# An antibody Fv against a capsid cement protein

The starting design was an antibody Fv that met its target, a capsid cement protein from Marinagarivorans algicola, with loops from both its heavy chain (HC) and light chain (LC). All structures and outcomes described here were computed, and none rests on measurement.

Target sequence: MKNFKSEGNNLDLTAPAGGVKSGALYILNGLAVVAKANAAAGKAFVGMRVGIFQLPKANAVAADQGAVAYWDASKNQAVAKAEGNQKIGVFPYGAQGGNNSADVLLTGQLVE

Starting design: VH: EVQLVESGGGLVQPGGSLRLSCAASGFTLSDILMHWVRQAPGKGLEWVGAILPSVGYTNYADSVKGRFTISADTSKNTAYLQMNSLRAEDTAVYYCARDDDSTGYGGFAYWGQGTLVTVSS VL: DIQMTQSPSSLSASVGDRVTITCRASQVVNYFLAWYQQKPGKAPKLLIYAADNLESGVPSRFSGSGSGTDFTLTISSLQPEDFATYYCQQWLSSVETFGQGTKVEIK

Backbone model:
Amino acid sequence: MKNFKSEGNNLDLTAPAGGVKSGALYILNGLAVVAKANAAAGKAFVGMRVGIFQLPKANAVAADQGAVAYWDASKNQAVAKAEGNQKIGVFPYGAQGGNNSADVLLTGQLVE
Amino acid sequence: EVQLVESGGGLVQPGGSLRLSCAASGFTLSDILMHWVRQAPGKGLEWVGAILPSVGYTNYADSVKGRFTISADTSKNTAYLQMNSLRAEDTAVYYCARDDDSTGYGGFAYWGQGTLVTVSS
Amino acid sequence: DIQMTQSPSSLSASVGDRVTITCRASQVVNYFLAWYQQKPGKAPKLLIYAADNLESGVPSRFSGSGSGTDFTLTISSLQPEDFATYYCQQWLSSVETFGQGTKVEIK
């Protein structure tokens, strides 16, 4: 009996209230995904659970290569500070202070 | 209430200098990106540069790099645009604007009224 | 730098018309896009942020759509106060850029 279904990297999900934007990060309970395309609330969308994504970053925040990336859900941006924020992955190439965005590697870990 | 008020515009000769001020009220000018945007008469909007006062970050459009300097005095809650080596093409209304980084989605929700700079012989 | 190209440069329309303005980025900007309205002698006013989010106080007849490189501002039923110039802006790059503007005129 074959129980392998898929790699689990791209998930068929239901868009939350407000819908989803292509390229934006969404936290759905324990799951952090980047939406592959726009979808209206309640419609199906593909959530990418792992990969490197260019995401908004708090402009002043800097991080060394491999530093842990957290999501500030109230500001919808990546930060390097754990307190009050949700772990989503790492800054695989670091992050420079003064940039509006950074590359973030989503590691597919449980978000709490 | 958030307000931005530009001042310091006027008539200046080519090659001259002028300093613009952007006085902020209703918020503390510190961990917020502040932008300068200009508009030549009858033309579109052109981003000039930005400052993040808390860390001293600045950035500039290529068209003004080396001639313009953005600074801030957080004790006066004011940002500045120092314009040197002015050219006729720098004639514009200069706006300051606040980047609404509080949501992570950007956009300039707050603008000053603008101040006119005319560079003419 | 990311170049933003708006289309059309100007248009004429009547009150009640559906108006569509497009903005194309030279590279992918996804939701890092805003729309502004500007009336003569006034500062620009933010209408849409994050490609499709309506700014507080902006009438629901305004909407934004698009992703990647192609974006649209739609006015579902043009009102007299909507005759203005409209600009898109990308903020993905720390060198931010505006489209050249689209003037919406009566008739």

Residues are numbered sequentially along each chain, and those without an HC or LC label belong to the target. HC Leu33, Leu52 and Val55 lay against the loop carrying Asn59 and Ala60, while HC Tyr57 hydrogen-bonded to the Gly98 backbone. Lys21 was surrounded by HC Tyr105 and LC Tyr31, Ala50, Asp52 and Asn53. LC Phe32 rested on Pro56 and LC Leu92 on Gln54, and the LC Trp91 backbone bonded to Asn100.

## 1. HC Gly104 and LC Asn53

The binding prediction for HC Gly104 to Arg with LC Asn53 to Pro was a loss against the starting design. The glycine had grazed Pro56, Lys75 and Asn76, whereas the arginine found no lasting partner. Proline, lacking a polar side chain, gave up the hydrogen bond to Lys21. Either mutation could have been responsible.

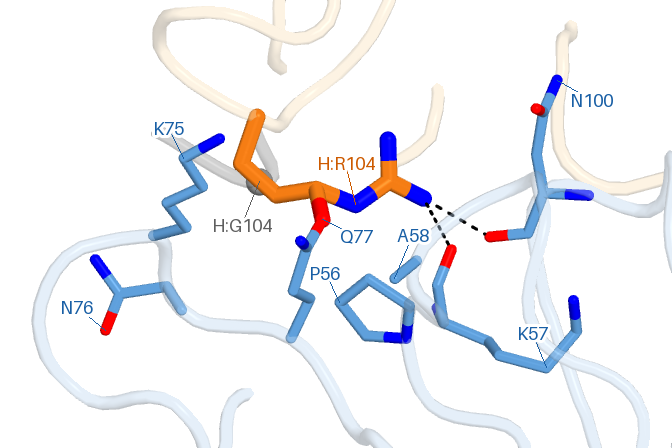
HC Gly104 to Arg near Pro56, Lys75, Asn76 and Gln77, with the old side chain gray, the new one orange and target residues blue. Each close-up shows one of several predicted models, with close polar atoms joined by dashes; the discussion ignores those that don't recur across predictions.

## 2. HC Leu52 and LC Tyr31

With HC Leu52 to Asp and LC Tyr31 to Trp, the binder was expected to bind less avidly than the running best. The aspartate traded packing against Asn59 and Ala60 for a salt bridge to Lys75. The bulkier tryptophan only skimmed Ser22 and Gly23, where tyrosine had covered Lys21, Gly23 and Ala24. The pose shifted, and LC Asp52 and Asn53 both released Lys21.

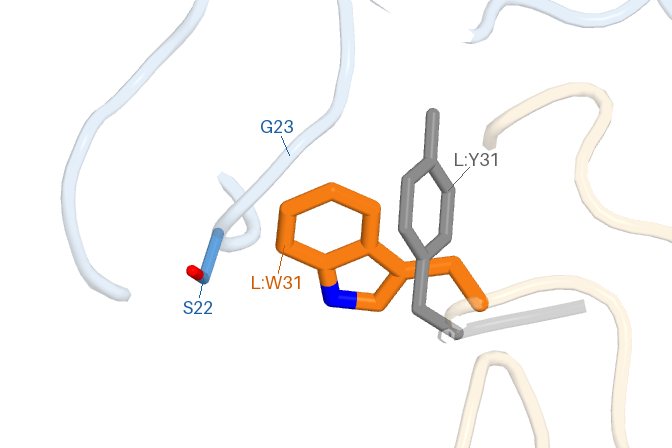
LC Tyr31 to Trp beside Ser22 and Gly23, with the old binder laid onto the new pose.

## 3. HC Ser102

The HC Ser102 to Ala variant was modelled as roughly equivalent to the running best and was not retained. Both residues merely brushed Ser74, suggesting that the hydroxyl contributed little.

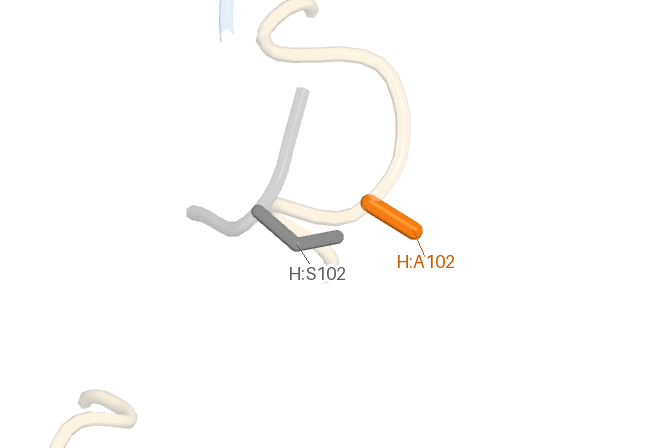
HC Ser102 to Ala, with no target residue close enough to be drawn.

## 4. HC Ser102 and LC Leu92

When HC Ser102 to Phe and LC Leu92 to Ile were applied, predicted binding weakened greatly. The complex could not be modelled reliably, so its contacts offered no explanation. A large ring near Ser74, or earlier branching in the side chain facing Gln54, may have fitted poorly.

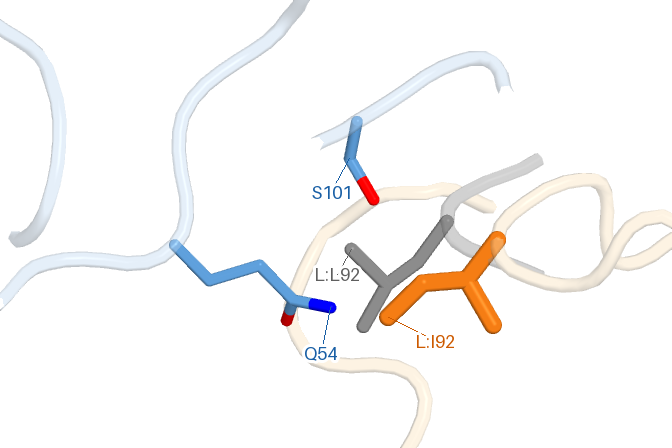
LC Leu92 to Ile beside Gln54 and Ser101.

## 5. HC Tyr105

HC Tyr105 to Ala left predicted binding about as it was. The ring's contact with Lys21 disappeared and alanine made none of its own, although HC Asp31 now reached Ala60. The ring therefore seemed dispensable, but the starting design remained the running best.

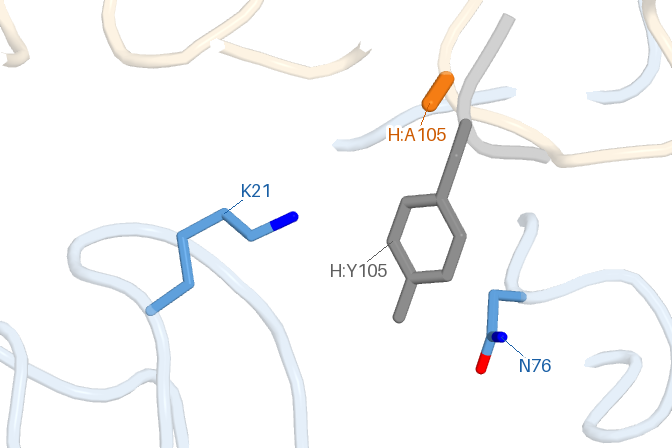
HC Tyr105 to Ala near Lys21 and Asn76.

## 6. HC Tyr105

Following HC Tyr105 to Pro, the complex was predicted to be more stable, and this design became the running best. In place of Lys21, the proline nestled against Pro56 and Asn76, while HC Asp31 met Ala60 and HC Val55 met Gly97. Since alanine had brought no gain, the benefit probably came from the new packing or from proline's restraint of the loop.

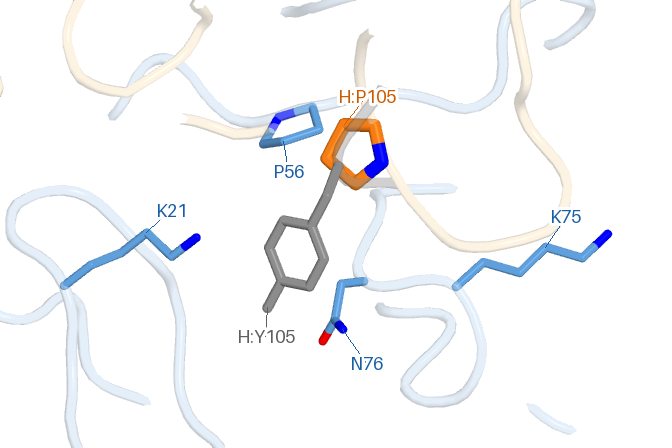
HC Tyr105 to Pro among Lys21, Pro56, Lys75 and Asn76.

## 7. HC Pro105 and LC Asn53

The computed verdict on HC Pro105 to Gln with LC Asn53 to Asp was a gain, and both were carried forward. Glutamine replaced the proline's packing with hydrogen bonds to the backbone of Lys75 and Asn76. Aspartate turned the hydrogen bond to Lys21 into a salt bridge, placing a second carboxylate by that lysine.

HC Asp101 also paired with Lys75, the HC Gly104 backbone bonded to Gln77, and HC Val55 took up contact with Ala60 as HC Asp31 left it. Both mutations suited their polar surroundings, but their contributions could not be separated.

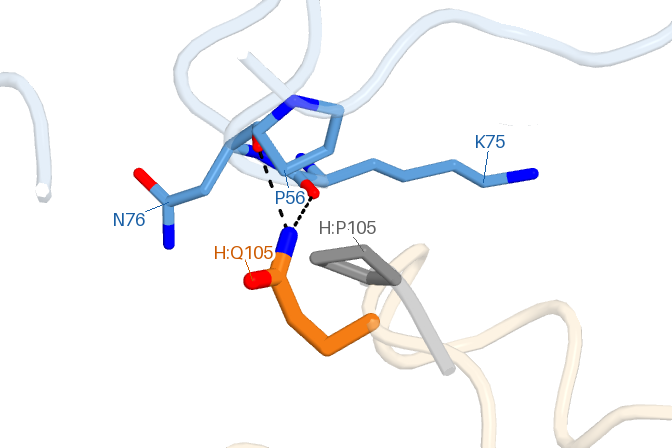
HC Pro105 to Gln beside Pro56, Lys75 and Asn76.

## 8. HC Thr103 and LC Trp91

The design carrying HC Thr103 to Val and LC Trp91 to Tyr was expected to bind less avidly than the running best. Valine, like threonine, scarcely reached Lys75, and tyrosine kept the backbone bond to Asn100. The differences lay elsewhere: HC Asp101 lost its salt bridge, and HC Leu52 and Val55 left Asn59 and Ala60, respectively. New hydrogen bonds from HC Asp99 to Asn100 and HC Asp101 to Gln77 apparently did not compensate.

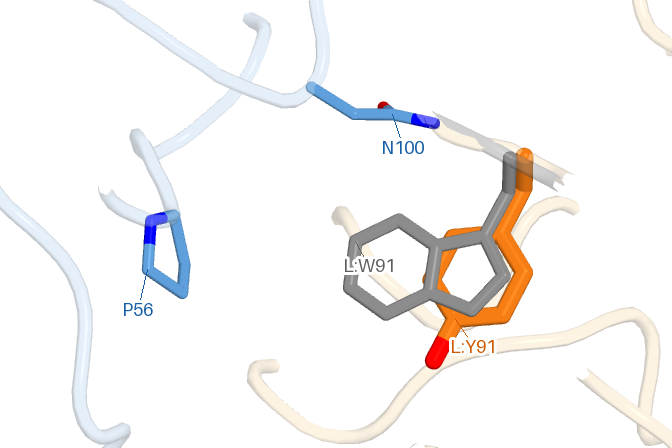
LC Trp91 to Tyr beside Pro56 and Asn100.

## 9. HC Thr103

HC Thr103 to Val alone gave a far weaker predicted binder than the running best. Its marginal contact with Lys75 persisted and LC Trp91 gained Pro56, but HC Gly104 lost its bond to Gln77 and HC Leu52 left Asn59. The threonine hydroxyl may have helped shape the loop, although the contacts hardly explained so large a drop.

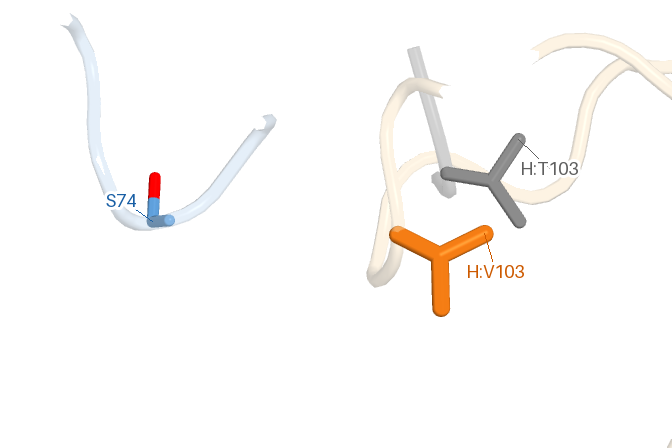
HC Thr103 to Val near Ser74.

## 10. HC Asp99

When HC Asp99 to Glu was applied, modelled binding remained essentially unchanged, as did the running best. The longer acid still only grazed Asn59 and Asn100, and new contact between LC Trp91 and Pro56 brought no evident benefit.

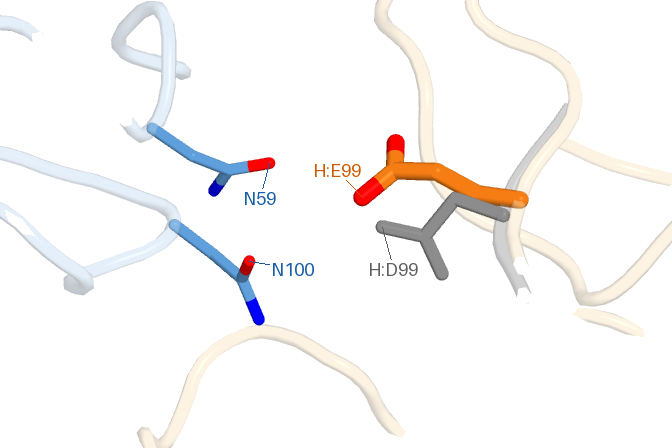
HC Asp99 to Glu near Asn59 and Asn100.

## 11. HC Asp99 and HC Thr103

Together, HC Asp99 to Glu and HC Thr103 to Val left predicted binding roughly level, and neither was adopted. The glutamate brushed only Asn59, and the valine stayed at the fringe of Lys75. The contacts did not show why valine was tolerated here; its cost appeared to depend on context.

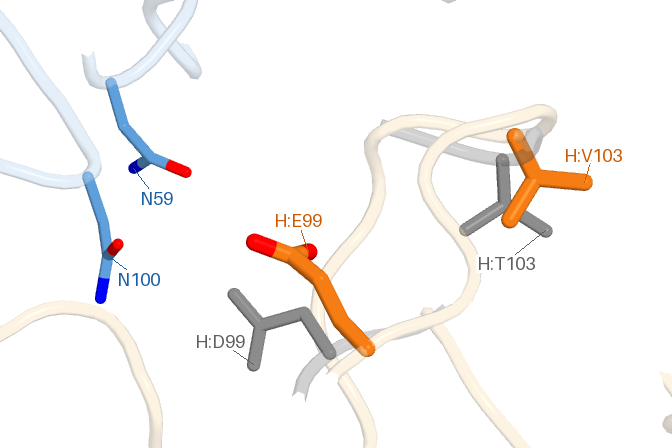
HC Asp99 to Glu and HC Thr103 to Val, with Asn59 and Asn100 drawn.

## 12. HC Tyr57 and LC Ser94

Following HC Tyr57 to Leu and LC Ser94 to His, the modelled complex was much less stable. Leucine lay against Gly97 instead of Gly98, and HC Val55 lost Ala60. Histidine added only a glancing contact with Gly98 to the serine's with Asn99. A flat ring may suit this exposed glycine backbone better, though the histidine could also have contributed.

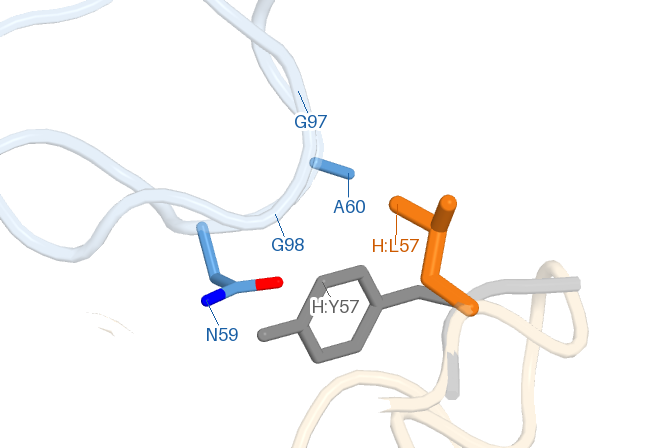
HC Tyr57 to Leu near Asn59, Ala60, Gly97 and Gly98, with the old binder laid onto the new pose.

## 13. HC Gly104 and LC Leu92

For HC Gly104 to Ser with LC Leu92 to Met, the prediction was a loss of binding. Serine touched Gln77 and bonded to it through its side chain, replacing the glycine's backbone bond. Methionine stayed against Gln54, but its backbone bond moved there from Ser101. Despite new packing elsewhere, LC Phe32 left Ser101, LC Trp91 lost its bond to Asn100 and HC Val55 left Ala60, which may explain the decline.

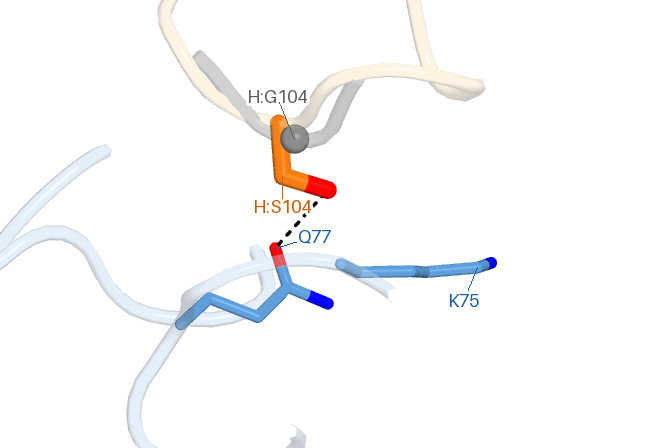
HC Gly104 to Ser beside Lys75 and Gln77.

## 14. HC Thr58 and HC Thr103

With HC Thr58 to Ile and HC Thr103 to Val, the binder was expected to hold the target less tightly than the running best. HC position 58 made no persistent contact with either residue, and the valine again just skirted Lys75. However, the HC Asp101 salt bridge and the bonds from HC Gly104 to Gln77 and HC Gln105 to Lys75 all disappeared, suggesting a disturbed loop.

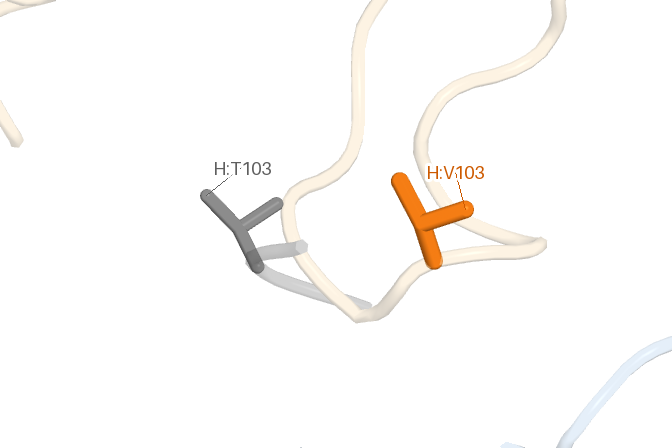
HC Thr103 to Val, with the old binder laid onto the new pose and no target residue close enough to be drawn.

## 15. HC Ser102 and LC Trp91

The variant combining HC Ser102 to Gln and LC Trp91 to His was a much weaker predicted binder than the running best. Glutamine grazed Lys75 but no longer Ser74, and the smaller histidine lost the backbone bond to Asn100. The links from HC Asp101 to Lys75, HC Gly104 to Gln77 and HC Val55 to Ala60 also broke, so the disruption spanned both chains.

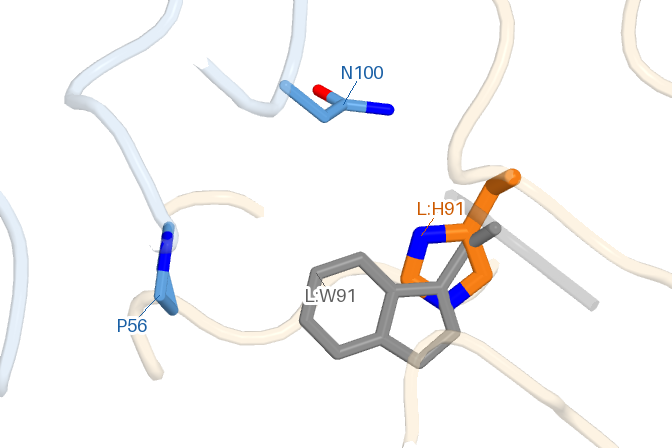
LC Trp91 to His beside Pro56 and Asn100.

## 16. HC Gln105 and LC Val29

When HC Gln105 to Phe and LC Val29 to Ile were applied, predicted binding weakened sharply. Phenylalanine could not reproduce the amide's hydrogen bonds to Lys75 and Asn76 and only brushed the latter, while HC Gly104 lost Gln77. LC position 29 stayed clear of the target, making the phenylalanine the likelier cause.

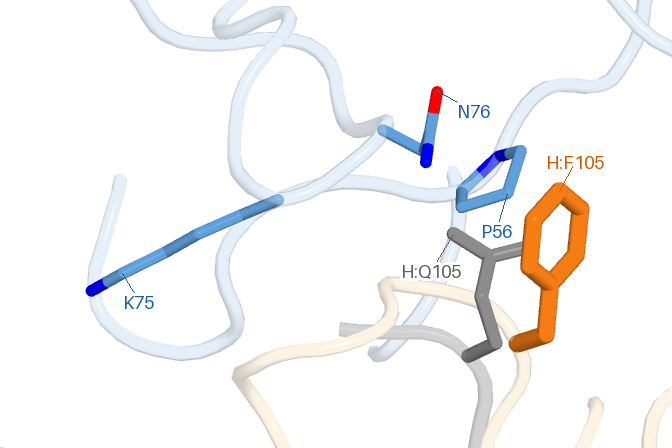
HC Gln105 to Phe beside Pro56, Lys75 and Asn76.

## What the target wants from a binder

Design 7 was the best overall. It differed from the start by HC Tyr105 to Gln and LC Asn53 to Asp, and it was predicted to bind far better, through a confidently modelled interface.

Final design: VH: EVQLVESGGGLVQPGGSLRLSCAASGFTLSDILMHWVRQAPGKGLEWVGAILPSVGYTNYADSVKGRFTISADTSKNTAYLQMNSLRAEDTAVYYCARDDDSTGQGGFAYWGQGTLVTVSS VL: DIQMTQSPSSLSASVGDRVTITCRASQVVNYFLAWYQQKPGKAPKLLIYAADDLESGVPSRFSGSGSGTDFTLTISSLQPEDFATYYCQQWLSSVETFGQGTKVEIK

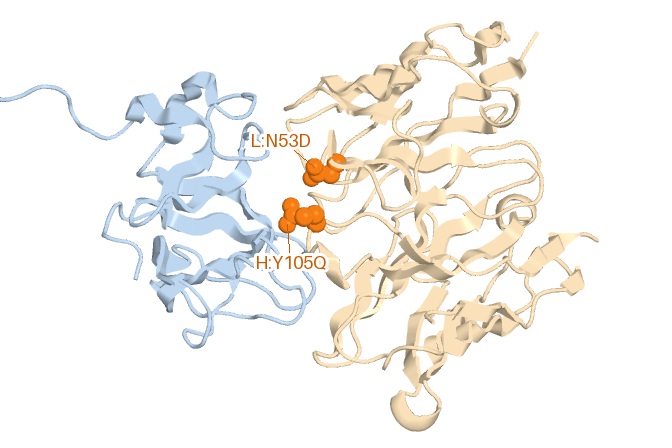
The final complex, with the target pale blue, the binder pale orange and side chains that differ from the start as orange spheres.

The predictions favored acids facing two lysines: LC Asp52 and Asp53 at Lys21, and HC Asp101 at Lys75. They also favored hydrogen bonds along Lys75 to Gln77, supplied by the HC Gln105 amide and the HC Gly104 backbone.

The remaining interface called for aliphatic HC Leu33, Leu52 and Val55 around Asn59 and Ala60, and for aromatic HC Tyr57 on Gly98, LC Tyr31 on Lys21, Gly23 and Ala24, and LC Phe32 on Leu55 and Pro56. LC Trp91 and Glu96 held Asn100, while LC Leu92 engaged Gln54 and Ser101.

Although mostly drawn from paired mutations, the predictions argued against large residues at HC 102, any enlargement of HC Gly104, a phenylalanine at HC 105, and replacing HC Leu52, HC Tyr57, LC Tyr31, LC Trp91 or LC Leu92. Valine at HC 103 was usually unfavorable, even though that position had little direct contact with the target.